Antibody variants against a bacterial aldolase

The target is bacterial 4-hydroxy-4-methyl-2-oxoglutarate aldolase: MPPATADLCDAHSDVVKVCQTLFRSFGQVAAFHGPIRTLSVLDDNALVRQTLERPGQGAVLVVNGGGSLKRALVGDNLAKLAIDNGWAGIVVHGAVRDTAVINTMNVGVKALGTVPLRADRDAIGEIDIPTAFGGVIFTPGDWLYADEDGLIVSPHRLHD

The starting antibody Fv has a heavy chain (HC) and a light chain (LC), each numbered sequentially: VH: QVQLQQSGPRLVRPSQTLSLTCAISGDSVSRRFGPWSWIRQSPSRGLEWLGRTRLGSKWFNDYAVSVKSRITVNPDTSRNQFTLQLNSVTPEDTALYYCARPLKVGGVYYGSVFGYWGQGTLVTVSS VL: QSALTQPASVSGSPGQSITISCTGTSSDVDRMNSLNWYQQHPDKAPKVLLYEVSIRLSGVSSRFSGSKSGNTASLTISGLQAEDQADYHCSSRGPYRTLVFGGGTKLTVL

Folding the sequences together gives this model.
């Protein structure tokens, strides 16, 4: 069984940090976990696509869109890339679209909300650097655990 | 064209503070992406990343464990530069010091890849 | 002790292929996905060859290639040339928001 975030908090209260962002969840996978990979972008999703096209190897992609709801950073095509390339899930500090389709897929996506307008494709942003939102720092190579109760990070793996 | 020009002393006495400056041209220290780093190189330790500063929602700093009790990296937006301050130096801090910026490919900054380096400053710590 | 282990030296003859390894600890294979390679000639700063294991920087010869298996990354130089004689460094993410370098490998072209 996947570890519950509440149980991990109880067992590891001295090291876990709880992300305070109120997420909406999309896709059939309600709980996911893995090592963190990070992007920072603004209303542009070409870098998100480029990253998801690479092998995820069980990582969780954290996309810091600055909280912008102007354009969707992830749609059904990018959710399919996450599945096809072995990503454990996607966390978006921003908006997504195509959610009726995403909700039929074996993928875990957390986002602030939805918007039907697609992102720019200029491939502008930053990869592989710590990024912060929700009162926590998402550090590449740290661990992320998410489920129905929330999202936590840890400097190391918390489960066997 | 991005250039990183270093300045600072070449000789520092033990127990003093080592201070180096990296002046930036063709770019801005306060640009949203792209952290600013210090790295040193010595025969005994090879290349050693020391720390960085970056502008996110605020200025964030990250430091190597080996020096985090003694190091500060500061941006100076008014002079478009950033500095290294290493307190309480010993002869083990003798090294060639570099400032660096991440690799940029198109519009994308790769935060763990050092694409641009200053010219290097050899700092000797001795009495 | 370095978190990334490289051989101290490697040698080869012109025209041969050589491989330089960079091995991380067995406890965190994911950090090796951010593995980068630098070339450094004497009295010069390091220069990026490859990033993210296998992506060549524009302008870097296709004779340089990178791969990874588990916690070991490899830089392969085919068709070895005299100008390839240099120090080679790997780097990756480290723990606690740090970055780490390997100890470096001196390549001698015989």
């Amino acid at each position: 069984m996947p570890p519950a975030t509440a149980d991990l908090c109880d067992a590891h209260s001295d090291v876990v940090k709880v992300c305070q962002t109120l997420f909406r969840s999309f896709g059939q996978v309600a709980a996911f976990h893995g090592p963190i990979r990070t992007l920072s972008v603004l209303d542009d999703n070409a870098l998100v696509r480029q990253t998801l096209e690479r092998p995820g190897q069980g990582a969780v992609l954290v996309v810091n869109g600055g909280g912008s709801l102007k354009r969707a950073l992830v749609g059904d095509n990018l959710a399919k890339l996450a599945i096809d390339n072995g990503w454990a899930g996607i966390v978006v500090h921003g908006a997504v679209r195509d959610t009726a389709v995403i909700n039929t897929m074996n993928v875990g996506v957390k986002a602030l909300g939805t918007v039907p307008l697609r992102a720019d494709r200029d491939a502008i942003g930053e990869i592989d650097i710590p990024t912060a939102f929700g009162g926590v720092i998402f550090t590449p190579g740290d661990w992320l655990y998410a489920d129905e109760d929330g999202l936590i990070v840890s400097p190391h793996r918390l489960h066997d | 064209q991005v250039q990183l020009q270093q300045s600072g002393p070449r000789l520092v006495r033990p127990s003093q503070t080592l201070s180096l400056t990296c002046a930036i041209s063709g770019d801005s220290v306060s640009r949203r992406f792209g952290p600013w780093s210090w790295i040193r190189q010595s025969p005994s330790r090879g290349l050693e990343w020391l720390g960085r500063t970056r502008l996110g929602s605020k200025w964030f700093n990250d430091y190597a464990v080996s020096v985090k009790s003694r190091i500060t990296v500061n941006p100076d937006t008014s002079r478009n530069q950033f500095t290294l301050q290493l307190n309480s130096v010993t002869p083990e801090d003798t090294a060639l010091y570099y400032c660096a910026r991440p690799l940029k490919v198109g519009g994308v900054y790769y935060g763990s890849v050092f694409g641009y380096w200053g010219q290097g400053t050899l700092v000797t710590v001795s009495s | 002790q370095s978190a990334l282990t490289q051989p101290a030296s490697v040698s080869g003859s012109p025209g041969q292929s050589i491989t330089i390894s960079c091995t991380g600890t067995s406890s965190d294979v994911d950090r090796m996905n951010s593995l980068n390679w630098y070339q450094q000639h004497p009295d010069k700063a390091p220069k990026v060859l490859l990033y993210e294991v296998s992506i060549r920087l524009s302008g870097v010869s296709s004779r340089f290639s990178g791969s990874k298996s588990g916690n070991t990354a490899s830089l392969t130089i085919s068709g070895l040339q005299a100008e390839d004689q240099a120090d080679y460094h790997c780097s990756s993410r480290g723990p606690y928001r740090t970055l780490v370098f390997g100890g470096g490998t001196k390549l001698t072209v015989l």

All structures and binding effects here are predicted rather than measured, and may be mistaken.

What happens when HC G107P and LC D28G are made together? The variant scores far below the starting design, which remains the baseline. HC Gly107 forms a backbone hydrogen bond with target Gly125, while LC Asp28 only grazes target Gly141. Proline restricts the backbone and lacks an amide hydrogen, so it may disrupt that bond, but the variant cannot be placed reliably on the target.

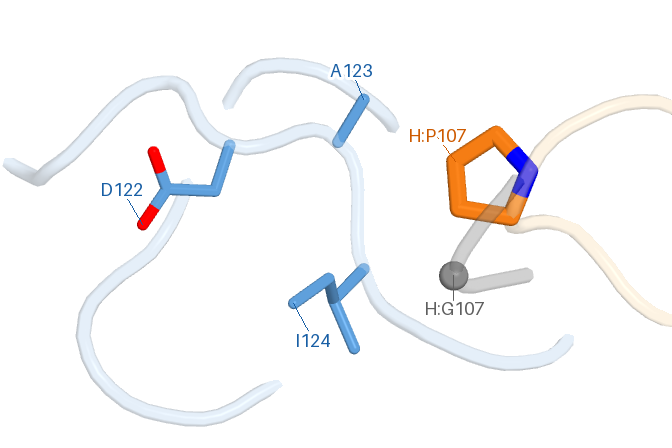
HC G107P is shown near target Asp122, Ala123 and Ile124, with the old side chain gray, the new one orange and target residues blue. Dashes in these pictures mark polar contacts in a single prediction; only those that persist from model to model count as bonds in the text.

How do HC G34R and HC G107M fare? The calculation strongly disfavors them, leaving the new contacts uncertain. Both glycines bond through their backbones, HC Gly34 to target Glu126, and such close approaches may leave little room for long side chains.

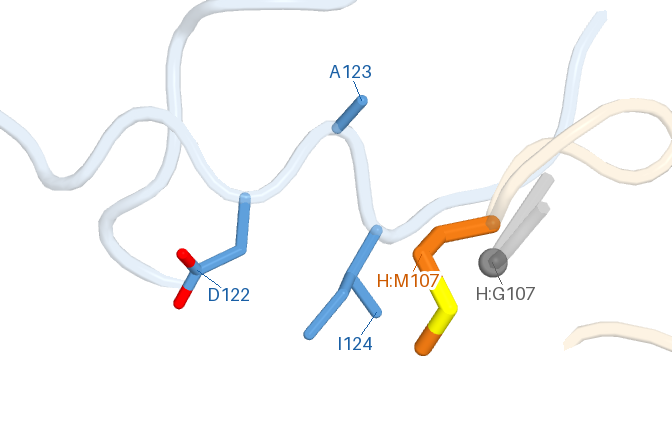
HC G107M is shown near target Asp122, Ala123 and Ile124.

What about HC F33P, HC V108L and LC D28A? This round scores below the baseline. HC Phe33 lies against target Ser40, Gly125 and Glu126, and HC Val108 against target Leu47. Either fit could suffer, but no dependable structure emerges, and the three effects cannot be separated.

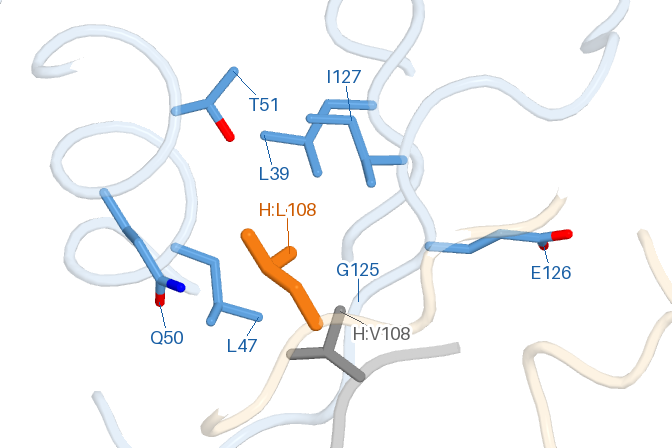
HC V108L is shown with target Leu39, Leu47 and Ile127.

Where do HC R54N, HC G107Y and HC S112G take the design? They score far below the baseline, with no settled placement. Besides altering HC Gly107, they remove the arginine that bonds to the backbone of target Pro130 and the serine that bonds to target Asp128. Any of these could contribute.

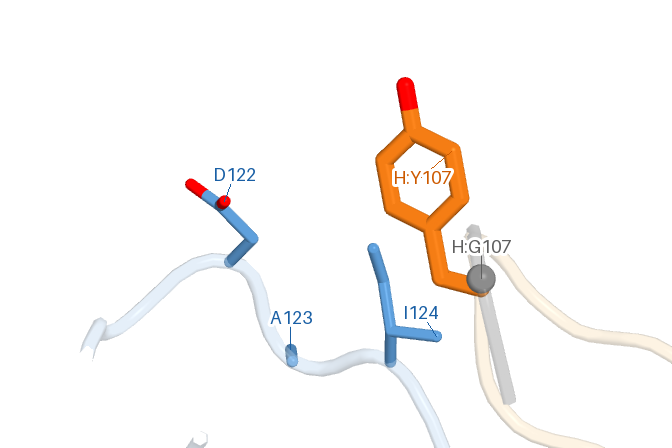
HC G107Y is shown near target Asp122, Ala123 and Ile124.

What follows from HC Y110H, LC Y96L and LC R97Y? The set is heavily disfavored. In the baseline, HC Tyr110 rests on target Ile127, LC Tyr96 brushes target Pro155, and LC Arg97 lies across target Pro130, Ile137 and Thr139. Histidine may cover the nonpolar isoleucine less well, though the new arrangement is too uncertain to tell.

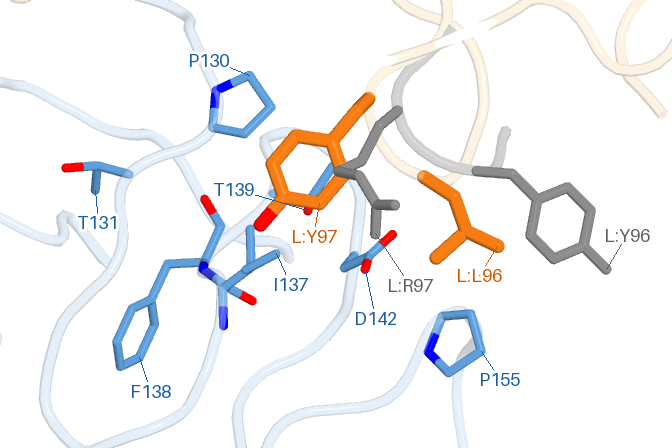
LC R97Y and LC Y96L are overlaid on the earlier pose near target Pro130, Ile137, Thr139 and Pro155.

What does HC V108F do alone? It scores below the baseline and yields no trustworthy complex. Valine and phenylalanine both suit target Leu47 chemically, so size or shape is the likelier problem, consistent with the earlier leucine variant.

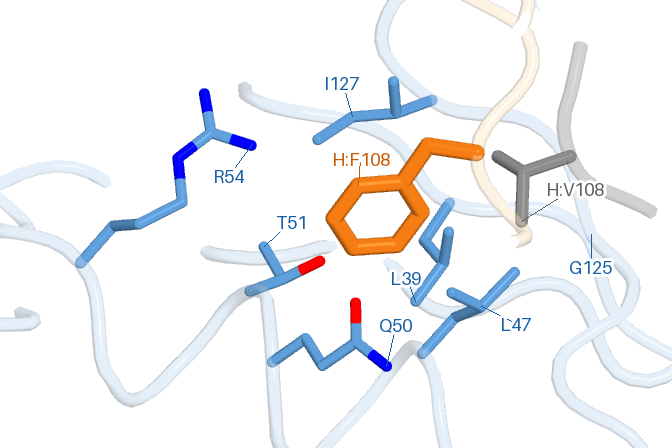
HC V108F is shown with target Leu47, Gln50, Thr51 and Ile127.

How does the design respond to HC P35Q, HC G107S and LC I55T? The calculation disfavors the trio. HC Pro35 sits against target Ile129, while LC Ile55 hardly reaches target Arg54. Polar glutamine may suit the isoleucine poorly, and serine may constrain the loop, but there is no reliable structure to check.

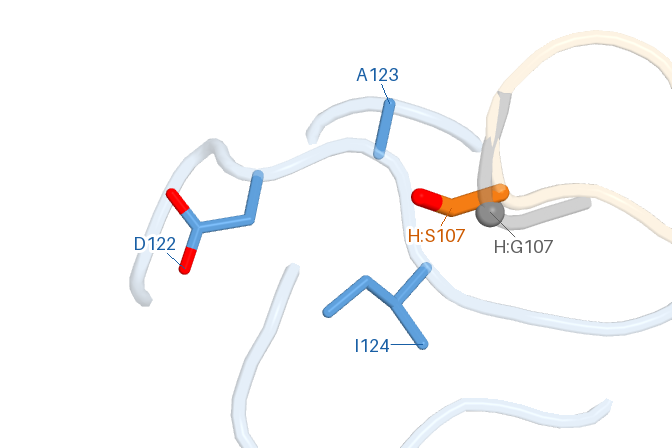
HC G107S is shown near target Asp122, Ala123 and Ile124.

And HC F33N by itself? It scores far below the baseline, with no clear docking position. A small polar amide probably cannot replace the broad ring covering target Ser40, Gly125 and Glu126.

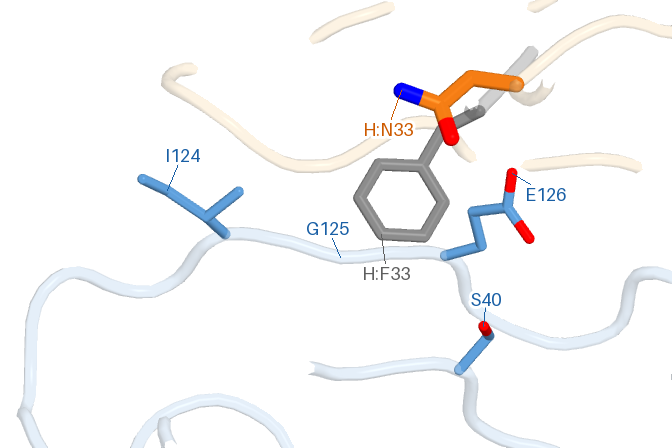
HC F33N is shown with target Ser40, Ile124, Gly125 and Glu126.

What comes of LC R97G? It scores far above the baseline and is carried forward. Glycine only skims target Pro130 and Thr139, where arginine lay against both and Ile137. HC Val108 gains target Ala123, but HC Arg52 and Arg54 leave target Ile129, HC Ser112 loses its bond to target Asp128, and LC Glu52 approaches that like-charged aspartate. These contacts do not explain the gain. Perhaps arginine crowds the site, and its removal lets the loop settle.

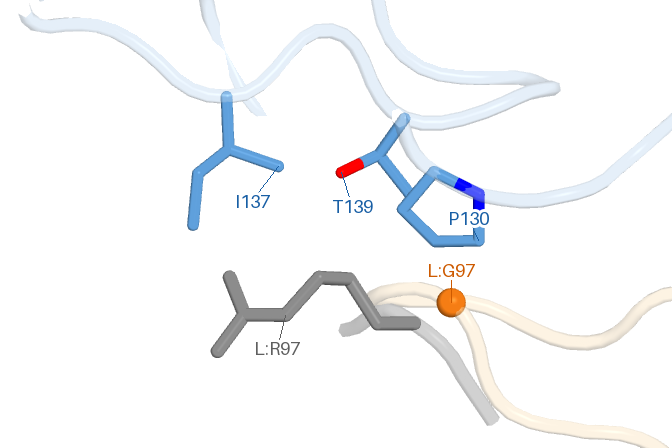
LC R97G is shown with target Pro130, Ile137 and Thr139.

What if HC R54Y, LC S34F and LC R93Y are added? The calculation favors them, and all three enter the baseline. LC Phe34 covers target Arg37, Asp128 and Pro140, where serine scarcely reached Asp128. LC Tyr93 gives up arginine's salt bridge to target Asp128 but bonds to its backbone, adds contact with target Pro130 and Thr139, and removes a positive charge near target Arg37. HC Tyr54 loses the bond to target Pro130. Elsewhere, LC Asp30 gains a hydrogen bond to target Trp143, while LC Asn33 loses one to target Gln57. Broader aromatic packing plausibly outweighs the losses, although no substitution is isolated.

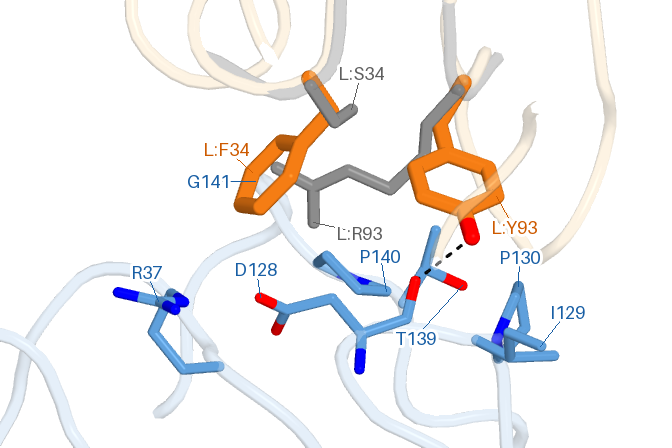
LC R93Y and LC S34F are shown near target Arg37, Asp128 and Pro140, with the earlier binder overlaid on the variant's pose.

How does LC G97E compare? It is strongly disfavored, and its placement is unresolved. The backbone of LC Gly97 now bonds to target Thr139. Since both glutamate and arginine trail glycine here, bulk seems a better explanation than the sign of the charge.

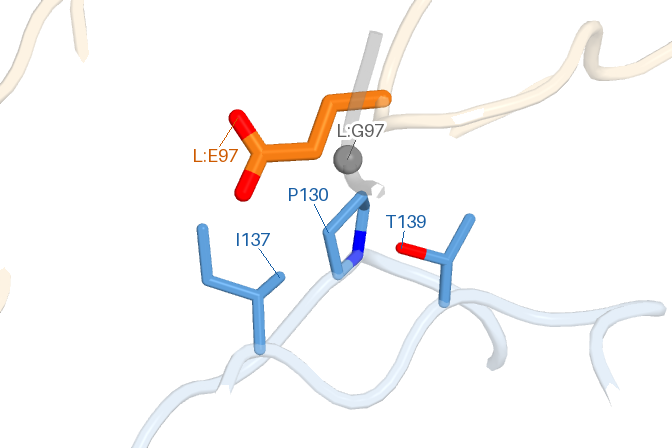
LC G97E is shown with target Pro130, Ile137 and Thr139.

What is the effect of HC F33L with LC F34Y? The pair scores far below the baseline and gives no dependable complex. HC Phe33 by now also reaches target Val41 and Ile124, a surface leucine may not span. The added hydroxyl at LC 34 could instead crowd the patch around target Asp128, or both could matter.

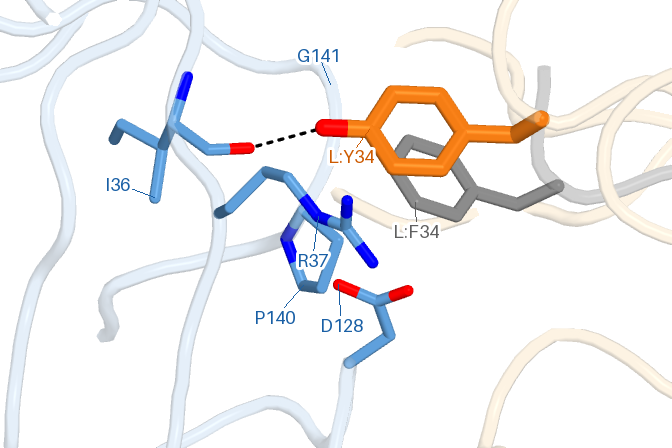
LC F34Y is shown with target Arg37, Asp128 and Pro140.

What about HC P35S with HC Y109F? This round is disfavored. HC Phe109 keeps tyrosine's backbone bonds to target Gly125 and Ile127 and its contact with Glu126. HC Ser35, however, loses target Ile129, as does HC Pro102. Uncovering that nonpolar side chain is the likelier cost.

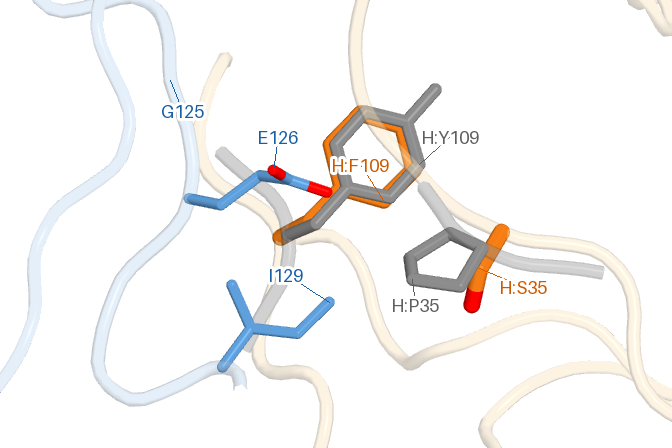
HC Y109F and HC P35S are shown with target Gly125, Glu126 and Ile129.

Where do HC F33S, HC Y109I and HC G111M land? They score far below the baseline, with no reliable new contacts to inspect. The ring at HC 33 disappears, and the other substitutions alter residues whose backbones pair with target Ile127, so both packing and pairing may suffer.

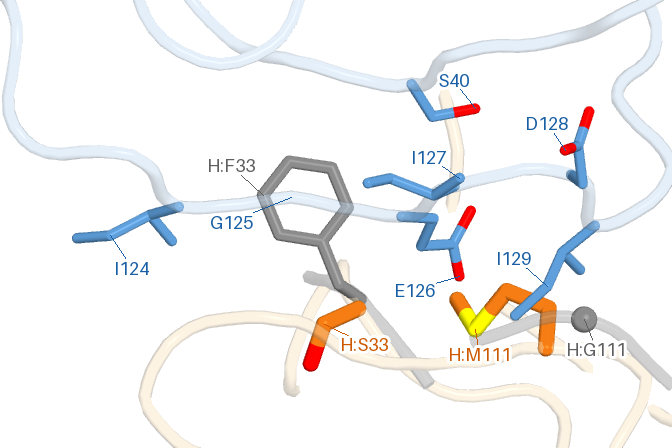
HC F33S and HC G111M are overlaid on the earlier pose near target Ser40 and Ile124 through Ile129.

What does HC G107F do on its own? The calculation disfavors it. The ring reaches target Ile124, but the backbone bond to target Gly125 goes, as does the contact between HC Pro102 and target Ile129. The added packing apparently fails to repay a disturbed loop, which fits every other replacement of this glycine.

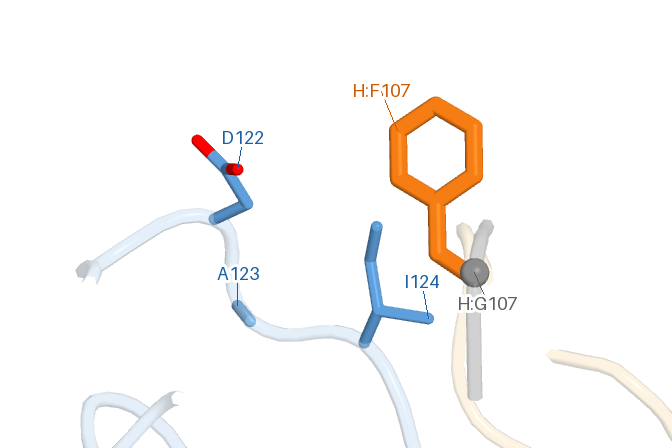
HC G107F is shown near target Asp122, Ala123 and Ile124.

How do HC Y54R and LC Y93W perform together? They score above the baseline, and both are kept. LC Trp93 retains the bond to the backbone of target Asp128 and shifts its packing from that residue to Ile129, still covering Pro130, Thr139 and Pro140. The restored HC Arg54, like the tyrosine, makes only glancing contact. LC Tyr96 gains target Ile137 and Ser154, while HC Arg52 loses target Pro130 and HC Tyr109 loses target Glu126. The larger ring may suit this mostly nonpolar patch, but the credit belongs to the pair.

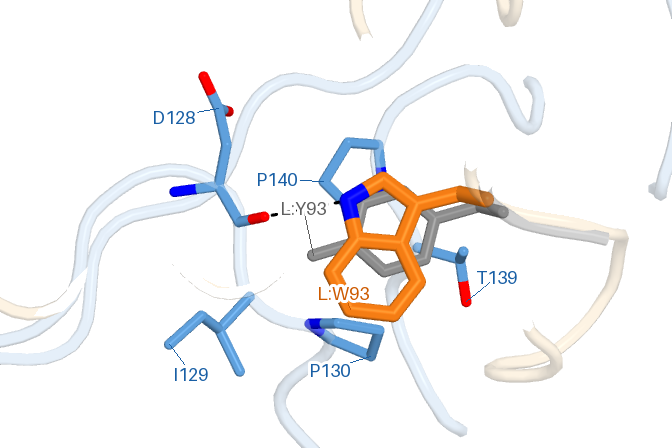
LC Y93W is shown with target Asp128, Ile129, Pro130, Thr139 and Pro140.

What happens with HC F33T? It scores below the baseline. Threonine merely brushes target Glu126, giving up the ring's broad contact, and HC Gly107 loses its bond to target Gly125. The ring may therefore also help seat the neighboring loop.

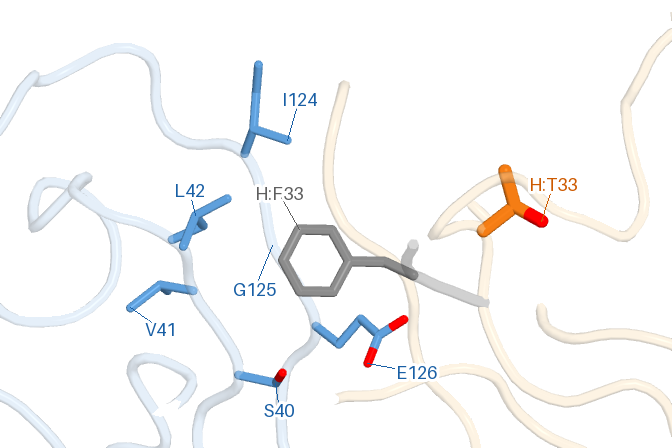
HC F33T is shown with target Ser40, Val41, Ile124, Gly125 and Glu126.

The best design overall carries LC S34F, LC R93W and LC R97G, and scores far above the start with a confidently predicted interface: VH: QVQLQQSGPRLVRPSQTLSLTCAISGDSVSRRFGPWSWIRQSPSRGLEWLGRTRLGSKWFNDYAVSVKSRITVNPDTSRNQFTLQLNSVTPEDTALYYCARPLKVGGVYYGSVFGYWGQGTLVTVSS VL: QSALTQPASVSGSPGQSITISCTGTSSDVDRMNFLNWYQQHPDKAPKVLLYEVSIRLSGVSSRFSGSKSGNTASLTISGLQAEDQADYHCSSWGPYGTLVFGGGTKLTVL

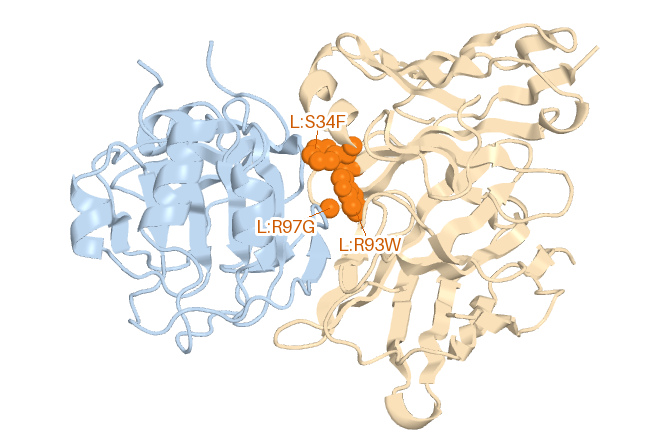
The whole final complex is shown with the target pale blue, the binder pale orange and side chains that differ from the start as orange spheres.

What, then, does this target want from a binder? The predictions favor backbone pairing with target Gly125 and Ile127 through HC Gly107 and Tyr109, with HC Gly34 bonding to target Glu126. Around that pairing they favor a phenylalanine at HC 33 over target Ser40, Val41 and Ile124 through Glu126, a compact valine at HC 108 against target Leu47, and a proline at HC 35 against target Ile129. On the light chain they favor glycine at 97 beside target Thr139 and, on evidence from combined substitutions, phenylalanine at 34 and tryptophan at 93 around target Asp128 and Pro140.

The predictions argue against adding side chains at HC 107 or LC 97, shrinking HC Phe33, or enlarging HC Val108. Aromatic rings appear useful where there is surface to cover, and glycine where the backbone itself must come close.